# Designing a minibinder for a patch of loops and arginines

How can a small helical protein hold on to a surface made mostly of loops, where prolines and aromatic rings lie among charged side chains? Covering nonpolar groups is generally favorable, but taking a charge or a backbone amide out of water is costly unless it finds a new partner. That is the problem posed by this site on a dinitrogenase iron-molybdenum cofactor biosynthesis domain-containing protein from the TACK group of archaea.

Target sequence: MSTGYPPYGGGYGRGRGRGGGYGQGRGMGRGMGPGPFPQQVLEPIPPPPPGVLRVAASTDDGNGLNARISFRFARAPFLTIVDLKDGKAVDSRSIQNLLAAGARGVGVAVGQWLVSSGVRLVLAPHLGPNIMMVLSQAGVKVEMVPPGVTIEEALRRLRLVY

Starting minibinder, 94 residues: MSRERISRYVDPERLERVLDRLQRKYGGSSPEIADLLAFLKEAVRILKEGEELRDKEDLRELLRVAIKFASKYASIPDVREFRDLLKEALRRVQ

Structure prediction before any mutation:
């Protein structure tokens, strides 16, 4: 059977706050932007609710909180996202890192994806200068953690979960 | 990367011999040393197999991370030797 990963979500849901956006009723089919192709395109996930700290790591497997932090950051096979509230992981998910296949600019692309996805803390053993610049400009913090440790263990060592 | 391409830059068997000495001498010493040895063992496996390294940049990144963690324990002579072999490999990869 084909893999059942959630398909392309597409770039929907660009709901606009009220800003006087009325008067332009041309709902152009602008869903023609980067689609869910497995090429260097990955849709951001919606930002977390207020009061939730979104943490990310690149991981070597897709096991959520049990995923192991990769020595590769921008080119690891998975991006694993954990949402924390009140010292607890309230959500975790591993997303296949489609950006890793890019020939160039992979660090910038992953960094921009993390920022657009509302990530505020990155766990990594090492980050290259390009991704560090993107994260720094957006105020995203980085905590240095050893590769091979699970995200849950890294969070406990950092006293972010108990 | 193929094992042949990796061997241009690093000798994983030499790294493995140093790691085996470390494991024999320090394998039960402390949780911190166990973490180090587990990571260095994984690094050697990746270098020997090559399947997880797509290009030279992946190789550089593995080497940089391994050097960083080995440097924390370089007061141990065999760890220092391992680290120095990694540094030589990194120089060759540019």
């Amino acid at each position: 059977m084909s893999t059942g990963y959630p398909p392309y979500g597409g770039g929907y849901g660009r709901g606009r706050g009220r800003g006087g956006g009325y008067g332009q009723g041309r709902g152009m089919g602008r869903g023609m932007g980067p689609g869910p192709f497995p090429q260097q395109v990955l849709e951001p996930i919606p930002p977390p609710p207020p009061g939730v700290l979104r943490v990310a790591a690149s991981t070597d497997d897709g096991n959520g909180l049990n995923a192991r932090i990769s020595f590769r950051f921008a080119r690891a096979p998975f991006l694993t996202i954990v949402d924390l509230k009140d010292g607890k992981a309230v959500d975790s998910r591993s997303i296949q890192n489609l950006l890793a296949a890019g020939a160039r600019g992979v660090g910038v692309a992953v960094g921009q994806w993390l920022v657009s996805s509302g990530v505020r803390l990155v766990l990594a053993p090492h980050l290259g200068p390009n991704i560090m610049m993107v994260l720094s400009q957006a105020g995203v913090k980085v905590e240095m953690v050893p590769p091979g440790v699970t995200i849950e263990e890294a969070l406990r060592r950092l006293r972010l979960v108990y | 990367m193929s094992r042949e391409r990796i061997s241009r830059y690093v000798d994983p068997e030499r790294l493995e011999r140093v790691l085996d000495r470390l494991q024999r001498k320090y394998g039960g010493s402390s949780p911190e040393i166990a973490d180090l040895l587990a990571f260095l063992k994984e690094a050697v496996r990746i270098l020997k197999e090559g399947e997880e390294l797509r290009d030279k940049e992946d190789l550089r990144e593995l080497l940089r991370v391994a050097i960083k963690f080995a440097s924390k324990y370089a007061s141990i002579p065999d760890v220092r030797e391992f680290r120095d072999l990694l540094k030589e490999a990194l120089r060759r990869v540019q």

All structures and binding effects here come from a computer model, not from measurement. Each step mutates the running best, which at first is the starting design.

## D58W and F69H

What happens when binder helix 4 receives both D58W and F69H? The starting design cannot be placed reliably on the target, so neither original residue has known partners. Predicted binding is reduced, and the starting design stays. The variant's placement is also uncertain, leaving no contacts to explain the result.

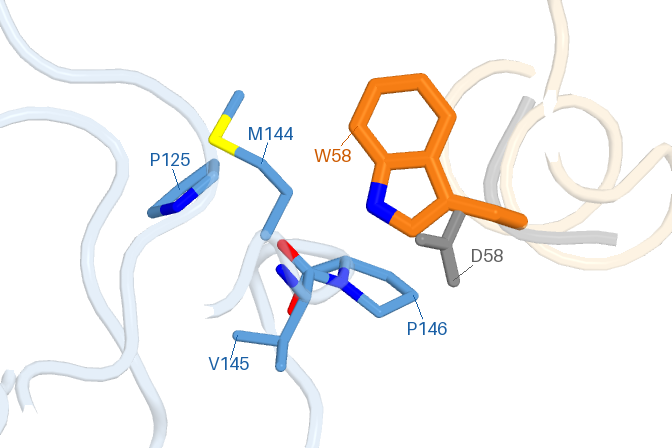
D58W near target P125, M144, V145 and P146, with the old binder overlaid on the new pose, the old side chain gray, the new one orange and target residues blue. Dashes in these pictures mark polar contacts in a single prediction; only those that persist from model to model count as bonds in the text.

## L62G

What does L62G do in helix 4, where the leucine has no assignable contacts? It is predicted to impair binding and is dropped. The complex remains ill defined, but glycine removes a nonpolar side chain and tends to destabilize helices, and either effect could contribute.

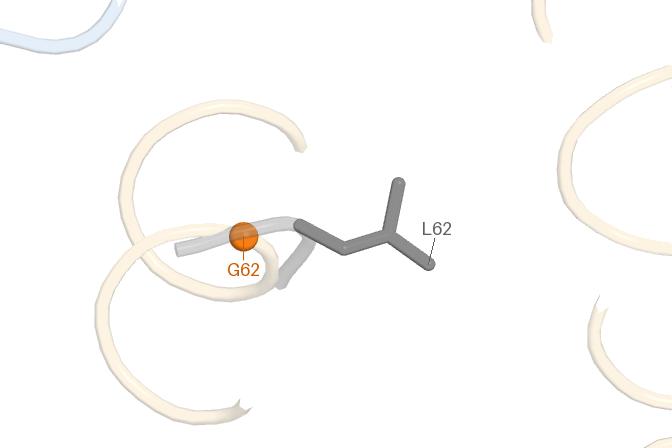
L62G, with the old binder overlaid on the new pose and no target residue near enough to draw.

## R54L

How does the binder respond to R54L, at a loop arginine whose partners are unknown? The mutation is expected to reduce affinity, so the starting design remains the running best. Without a dependable placement, the cause stays open.

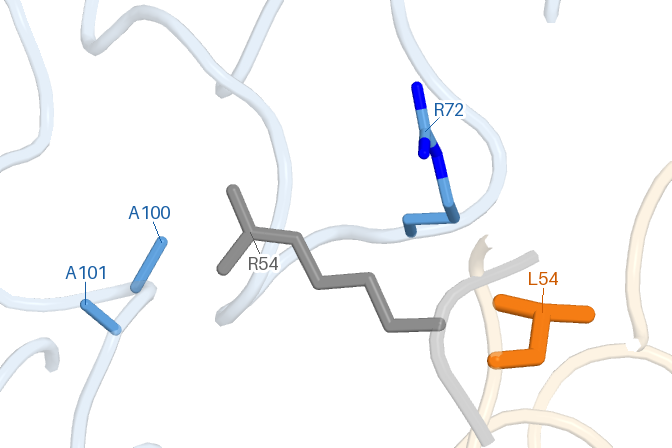
R54L with target R72, A100 and A101.

## K68V

What if K68V shortens a helix 4 lysine, again one without known contacts? Predicted binding is improved, and K68V is carried forward. The binder now has a credible placement, with V68 just grazing target H126 and M144. So light a contact suggests that removing the long, charged lysine may matter more than anything valine adds.

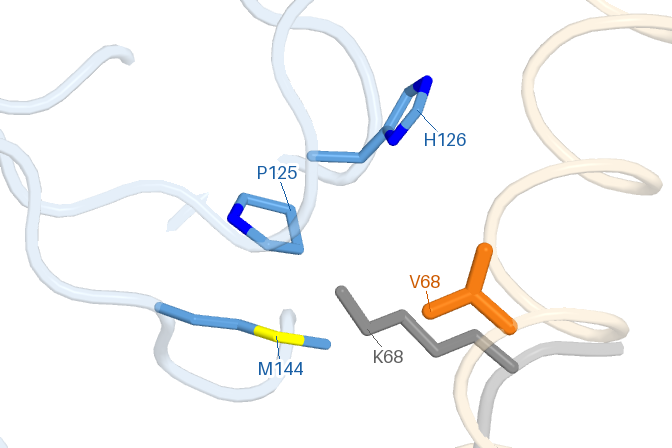
K68V with target P125, H126 and M144.

## V44I

Does V44I matter, at a helix 3 position with no consistent target contact? Predicted binding is essentially unchanged, and the running best keeps valine. Isoleucine finds no steady partner on the target either. Binder V65 loses its contact with target F71, at no evident cost.

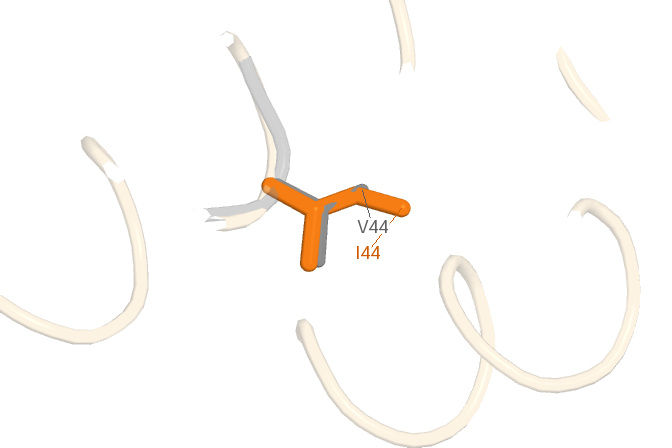
V44I, with the old binder overlaid on the new pose and no target residue within drawing range.

## F69W

What comes of F69W in helix 4? The phenylalanine rests against target P125, M144, V145, P146 and P147. Predicted binding is greatly improved, and F69W joins K68V in the running best. Tryptophan keeps all those neighbors and adds a hydrogen bond to the backbone of P125. Its indole probably suits this patch because it combines a broad nonpolar face with an NH that can satisfy a backbone carbonyl. Histidine, tried earlier, has an NH on a smaller ring, but it came with another mutation in a different background.

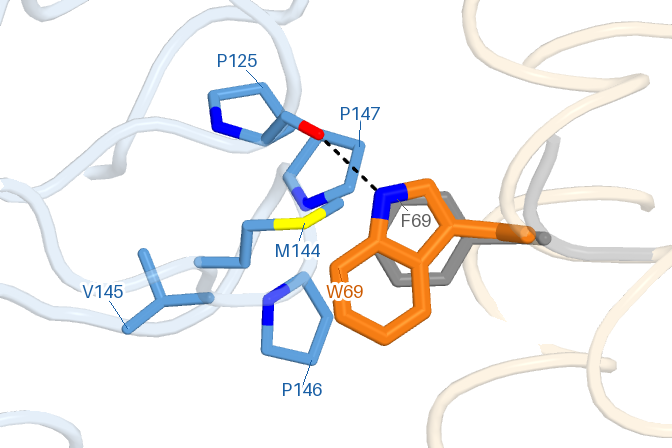
F69W with target P125, M144, V145, P146 and P147.

## F39W and E61Y

How do F39W and E61Y fare together? In helix 3, F39 touches target F71 and P147, while E61 in helix 4 lies against target F71 and R72 and hydrogen-bonds to the F73 backbone. The pair is predicted to impair binding severely and is discarded. The binder can no longer be placed reliably. Two larger rings may crowd F71, though neither mutation can be singled out.

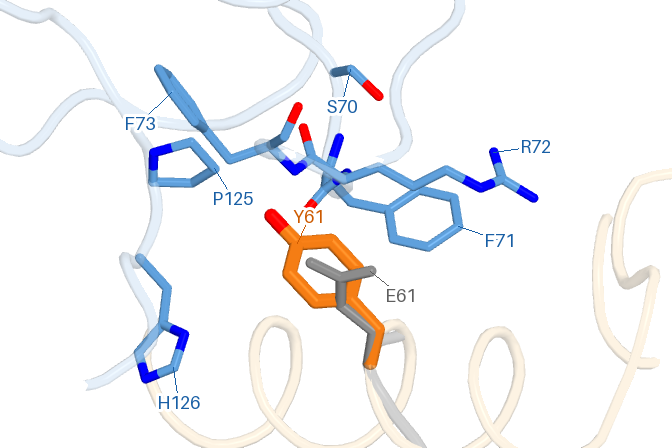
E61Y, with the variant overlaid on the earlier design's pose near target F71, R72, F73 and H126.

## D55A

What follows when D55A replaces a binder loop aspartate that forms a salt bridge with target R75? The change is expected to reduce affinity, so D55 stays. Alanine makes no lasting target contact. Binder D58 also loses its bridge to R75, and binder R54 loses its hydrogen bond to that residue's backbone. The aspartate seems to help organize a small polar network around this arginine.

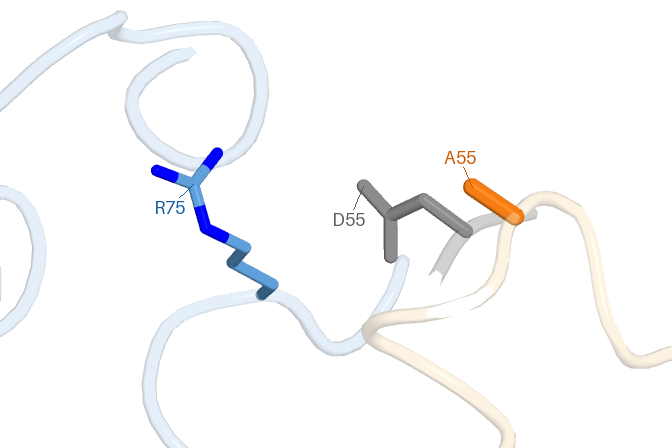
D55A with target R75.

## V65I

What does one more carbon do in V65I, where the helix 4 valine sits against target F71 and P125? Predicted binding is reduced, and valine is retained. Isoleucine touches F71 and H126 in a shifted pose. Helix 3 gains contacts along target P146 to G148, but binder F39 leaves F71 and the bridge from binder D55 to R75 breaks. The extra bulk probably nudges the binder out of its earlier fit.

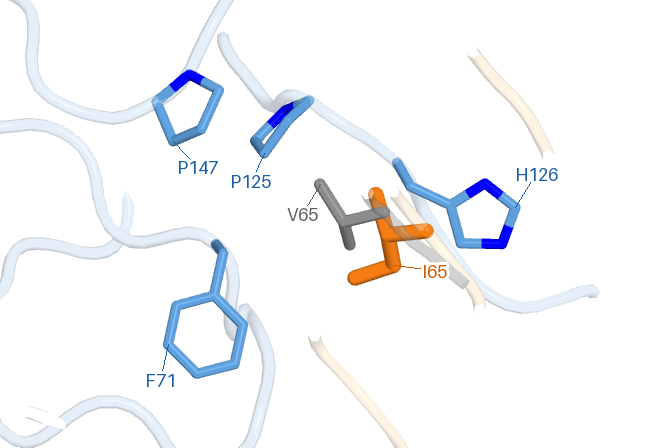
V65I with target F71, P125, H126 and P147.

## L62F

And if L62F puts a ring where the helix 4 leucine now meets target F71? Predicted binding is sharply reduced, leaving the running best as it is. Phenylalanine still reaches F71, but the binder moves. Its L53 gains contact with F71, while its F39 parts from F71, D35 from target P146 and R54 from the target R75 backbone. The ring appears too large to fit without disturbing distant contacts.

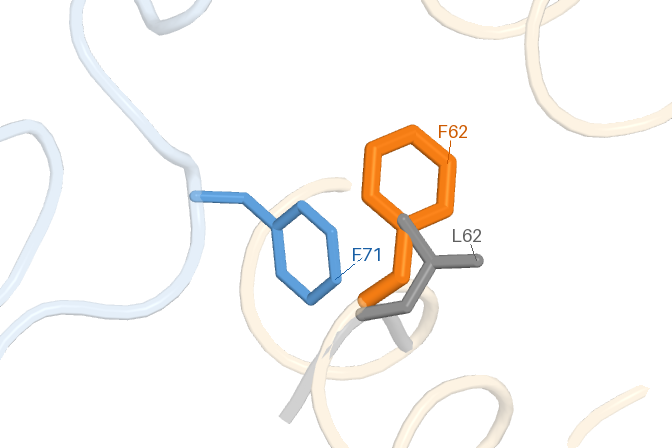
L62F with target F71.

## F39W and L53Q

What happens when F39W is paired with L53Q? Binder F39 contacts target F71 and P147, and the loop residue L53 only brushes target F71 and R72. The combination is predicted to impair binding and is not kept. W39 retains both partners, whereas Q53 has no steady one. The pose shifts, binder D35 trades target P146 for V149, and binder E52 and R54 lose hydrogen bonds to target R72 and R75. Either mutation could be responsible, since neither is tested alone.

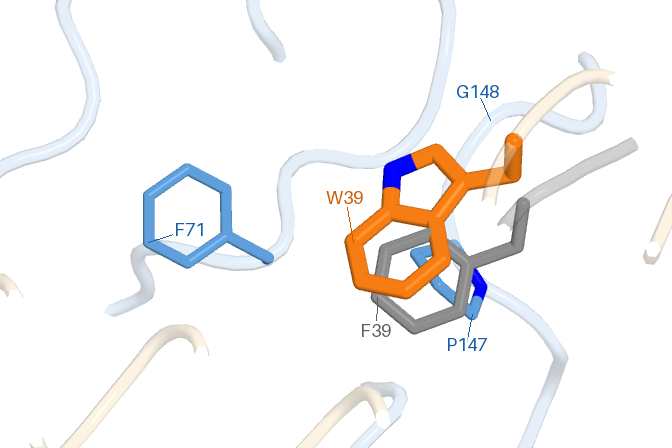
F39W with target F71, P147 and G148.

## D58E

How does D58E affect a helix 4 position that forms salt bridges with both target R72 and R75? Predicted binding stays about the same, and the running best keeps aspartate. Glutamate lies along R72 and bridges only to it. Binder D55 loses its bridge to R75, and binder E61 its hydrogen bond to target F73. Closer contact with R72 may offset these losses, or those bonds may individually be worth little.

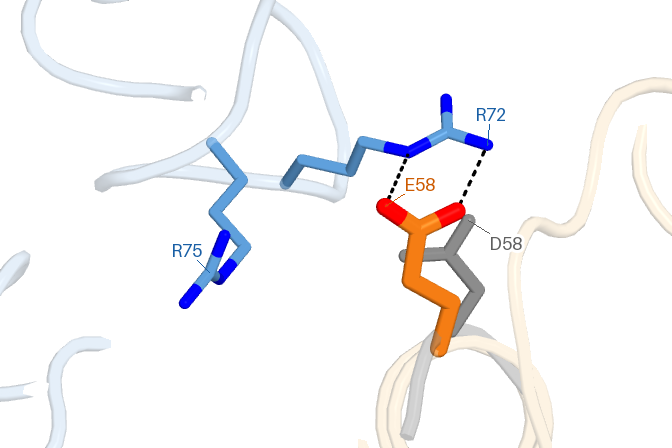
D58E with target R72 and R75.

## L62T and V68F

What results from combining L62T and V68F on helix 4? The leucine leans on target F71, and the valine skims target H126 and M144. Together the mutations are expected to reduce affinity greatly, and both are dropped. T62 still meets F71 and F68 presses against H126, but the binder is displaced. Its E42 comes near target D60, a like charge, while its D35 loses target P146 and its R54 loses the bond to the R75 backbone. A smaller, polar residue at 62, a bulky one at 68, or both could drive the move.

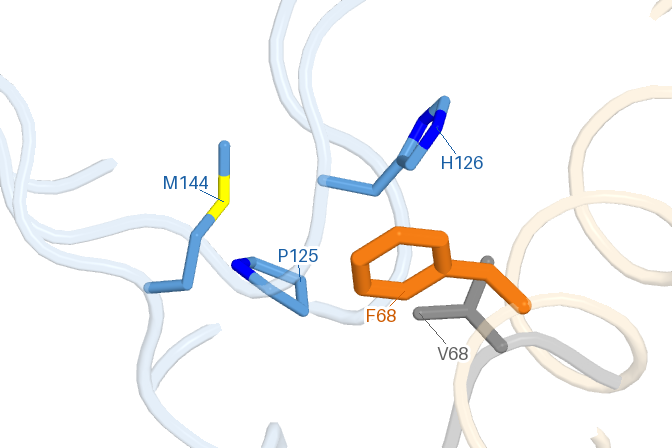
V68F with target P125, H126 and M144.

## D35E and V65T

What about D35E with V65T? In helix 3, D35 touches target P146 and forms a salt bridge with R157, while V65 contacts target F71 and P125. Predicted binding is reduced, so neither mutation is adopted. Both new residues keep those partners, and T65 even adds a hydrogen bond to the F71 backbone, so the contacts do not explain the decline. Burying a hydroxyl or ordering a longer acid might cost more than the new bond returns.

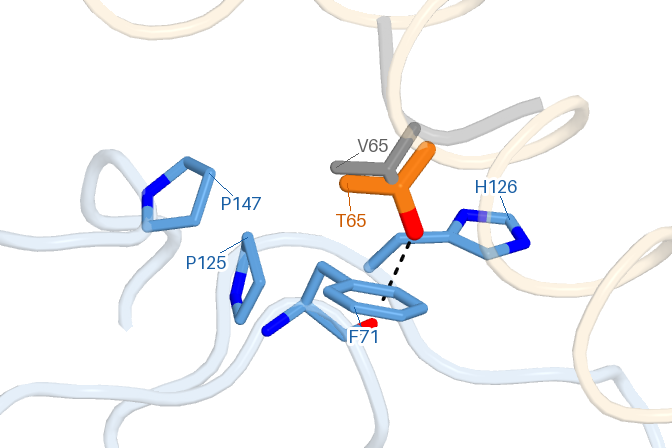
V65T with target F71, P125, H126 and P147.

## E61M

What is the effect of E61M, which removes the charge from a residue that touches target F71 and R72 and hydrogen-bonds to the F73 backbone? It is predicted to impair binding, and E61 remains. Methionine keeps only F71, and binder F39 loses its own contact with that ring. Glutamate probably fits because its carbons cover nonpolar surface while its carboxylate accepts a backbone hydrogen bond near an arginine. The earlier variant containing E61Y is consistent with this reading.

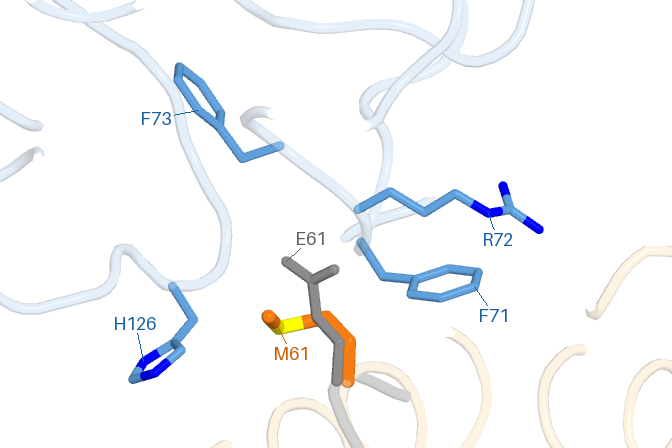
E61M with target F71, R72, F73 and H126.

## P31I and E42R

What do P31I and E42R do in helix 3, where neither original residue has a steady target contact? They are expected to enhance affinity, and both enter the running best. I31 rests against target R157, and R42 forms a salt bridge with target D60. The charge reversal plausibly supplies a partner for that acid, while isoleucine may cover the arginine's nonpolar stem. Because the mutations arrive together, the credit cannot be divided.

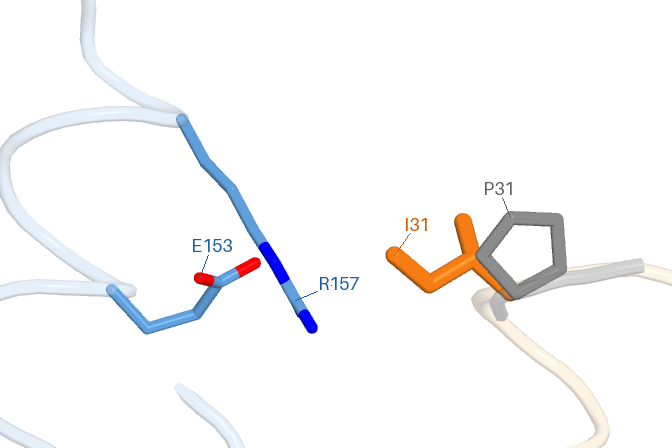
P31I with target E153 and R157.

## The resulting design

The best design overall carries P31I, E42R, K68V and F69W. Its predicted binding is greatly improved over the start, and its interface is modelled with confidence.

Final sequence: MSRERISRYVDPERLERVLDRLQRKYGGSSIEIADLLAFLKRAVRILKEGEELRDKEDLRELLRVAIVWASKYASIPDVREFRDLLKEALRRVQ

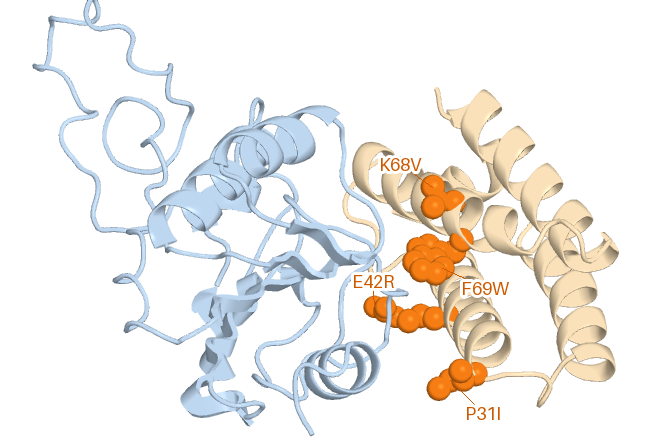
The whole final complex, with the target pale blue, the binder pale orange and side chains that differ from the start as orange spheres.

## What does this target want from a binder?

The predictions favor a nonpolar center presented by helices 3 and 4. The clearest single gain comes from tryptophan at binder position 69, which covers target P125 and M144 to P147 and hydrogen-bonds to the P125 backbone. Beside it, small, uncharged valine is preferred to lysine at 68. Binder F39, L62 and V65 surround target F71, and no variant that alters them does as well.

Around that center, the predictions favor mostly complementary charges. Binder D55 and D58 pair with target R75, D58 also reaches R72, and binder E61 bonds to the F73 backbone. Glutamate is tolerated at 58. Binder E52 and R54 add hydrogen bonds to the two arginines, despite the like charge of R54, and E57 lies against R75. On helix 3, binder D35 and I31 meet target R157 and binder R42 pairs with D60, although I31 and R42 are supported only as a pair.

The predictions disfavor removing the acids at 55 and 61 and enlarging the side chains at 62 and 65, where extra bulk shifts the binder and costs contacts elsewhere. Larger rings at 39, 61 and 68 and threonine at 62 or 65 also warrant caution, though each is seen only alongside another mutation.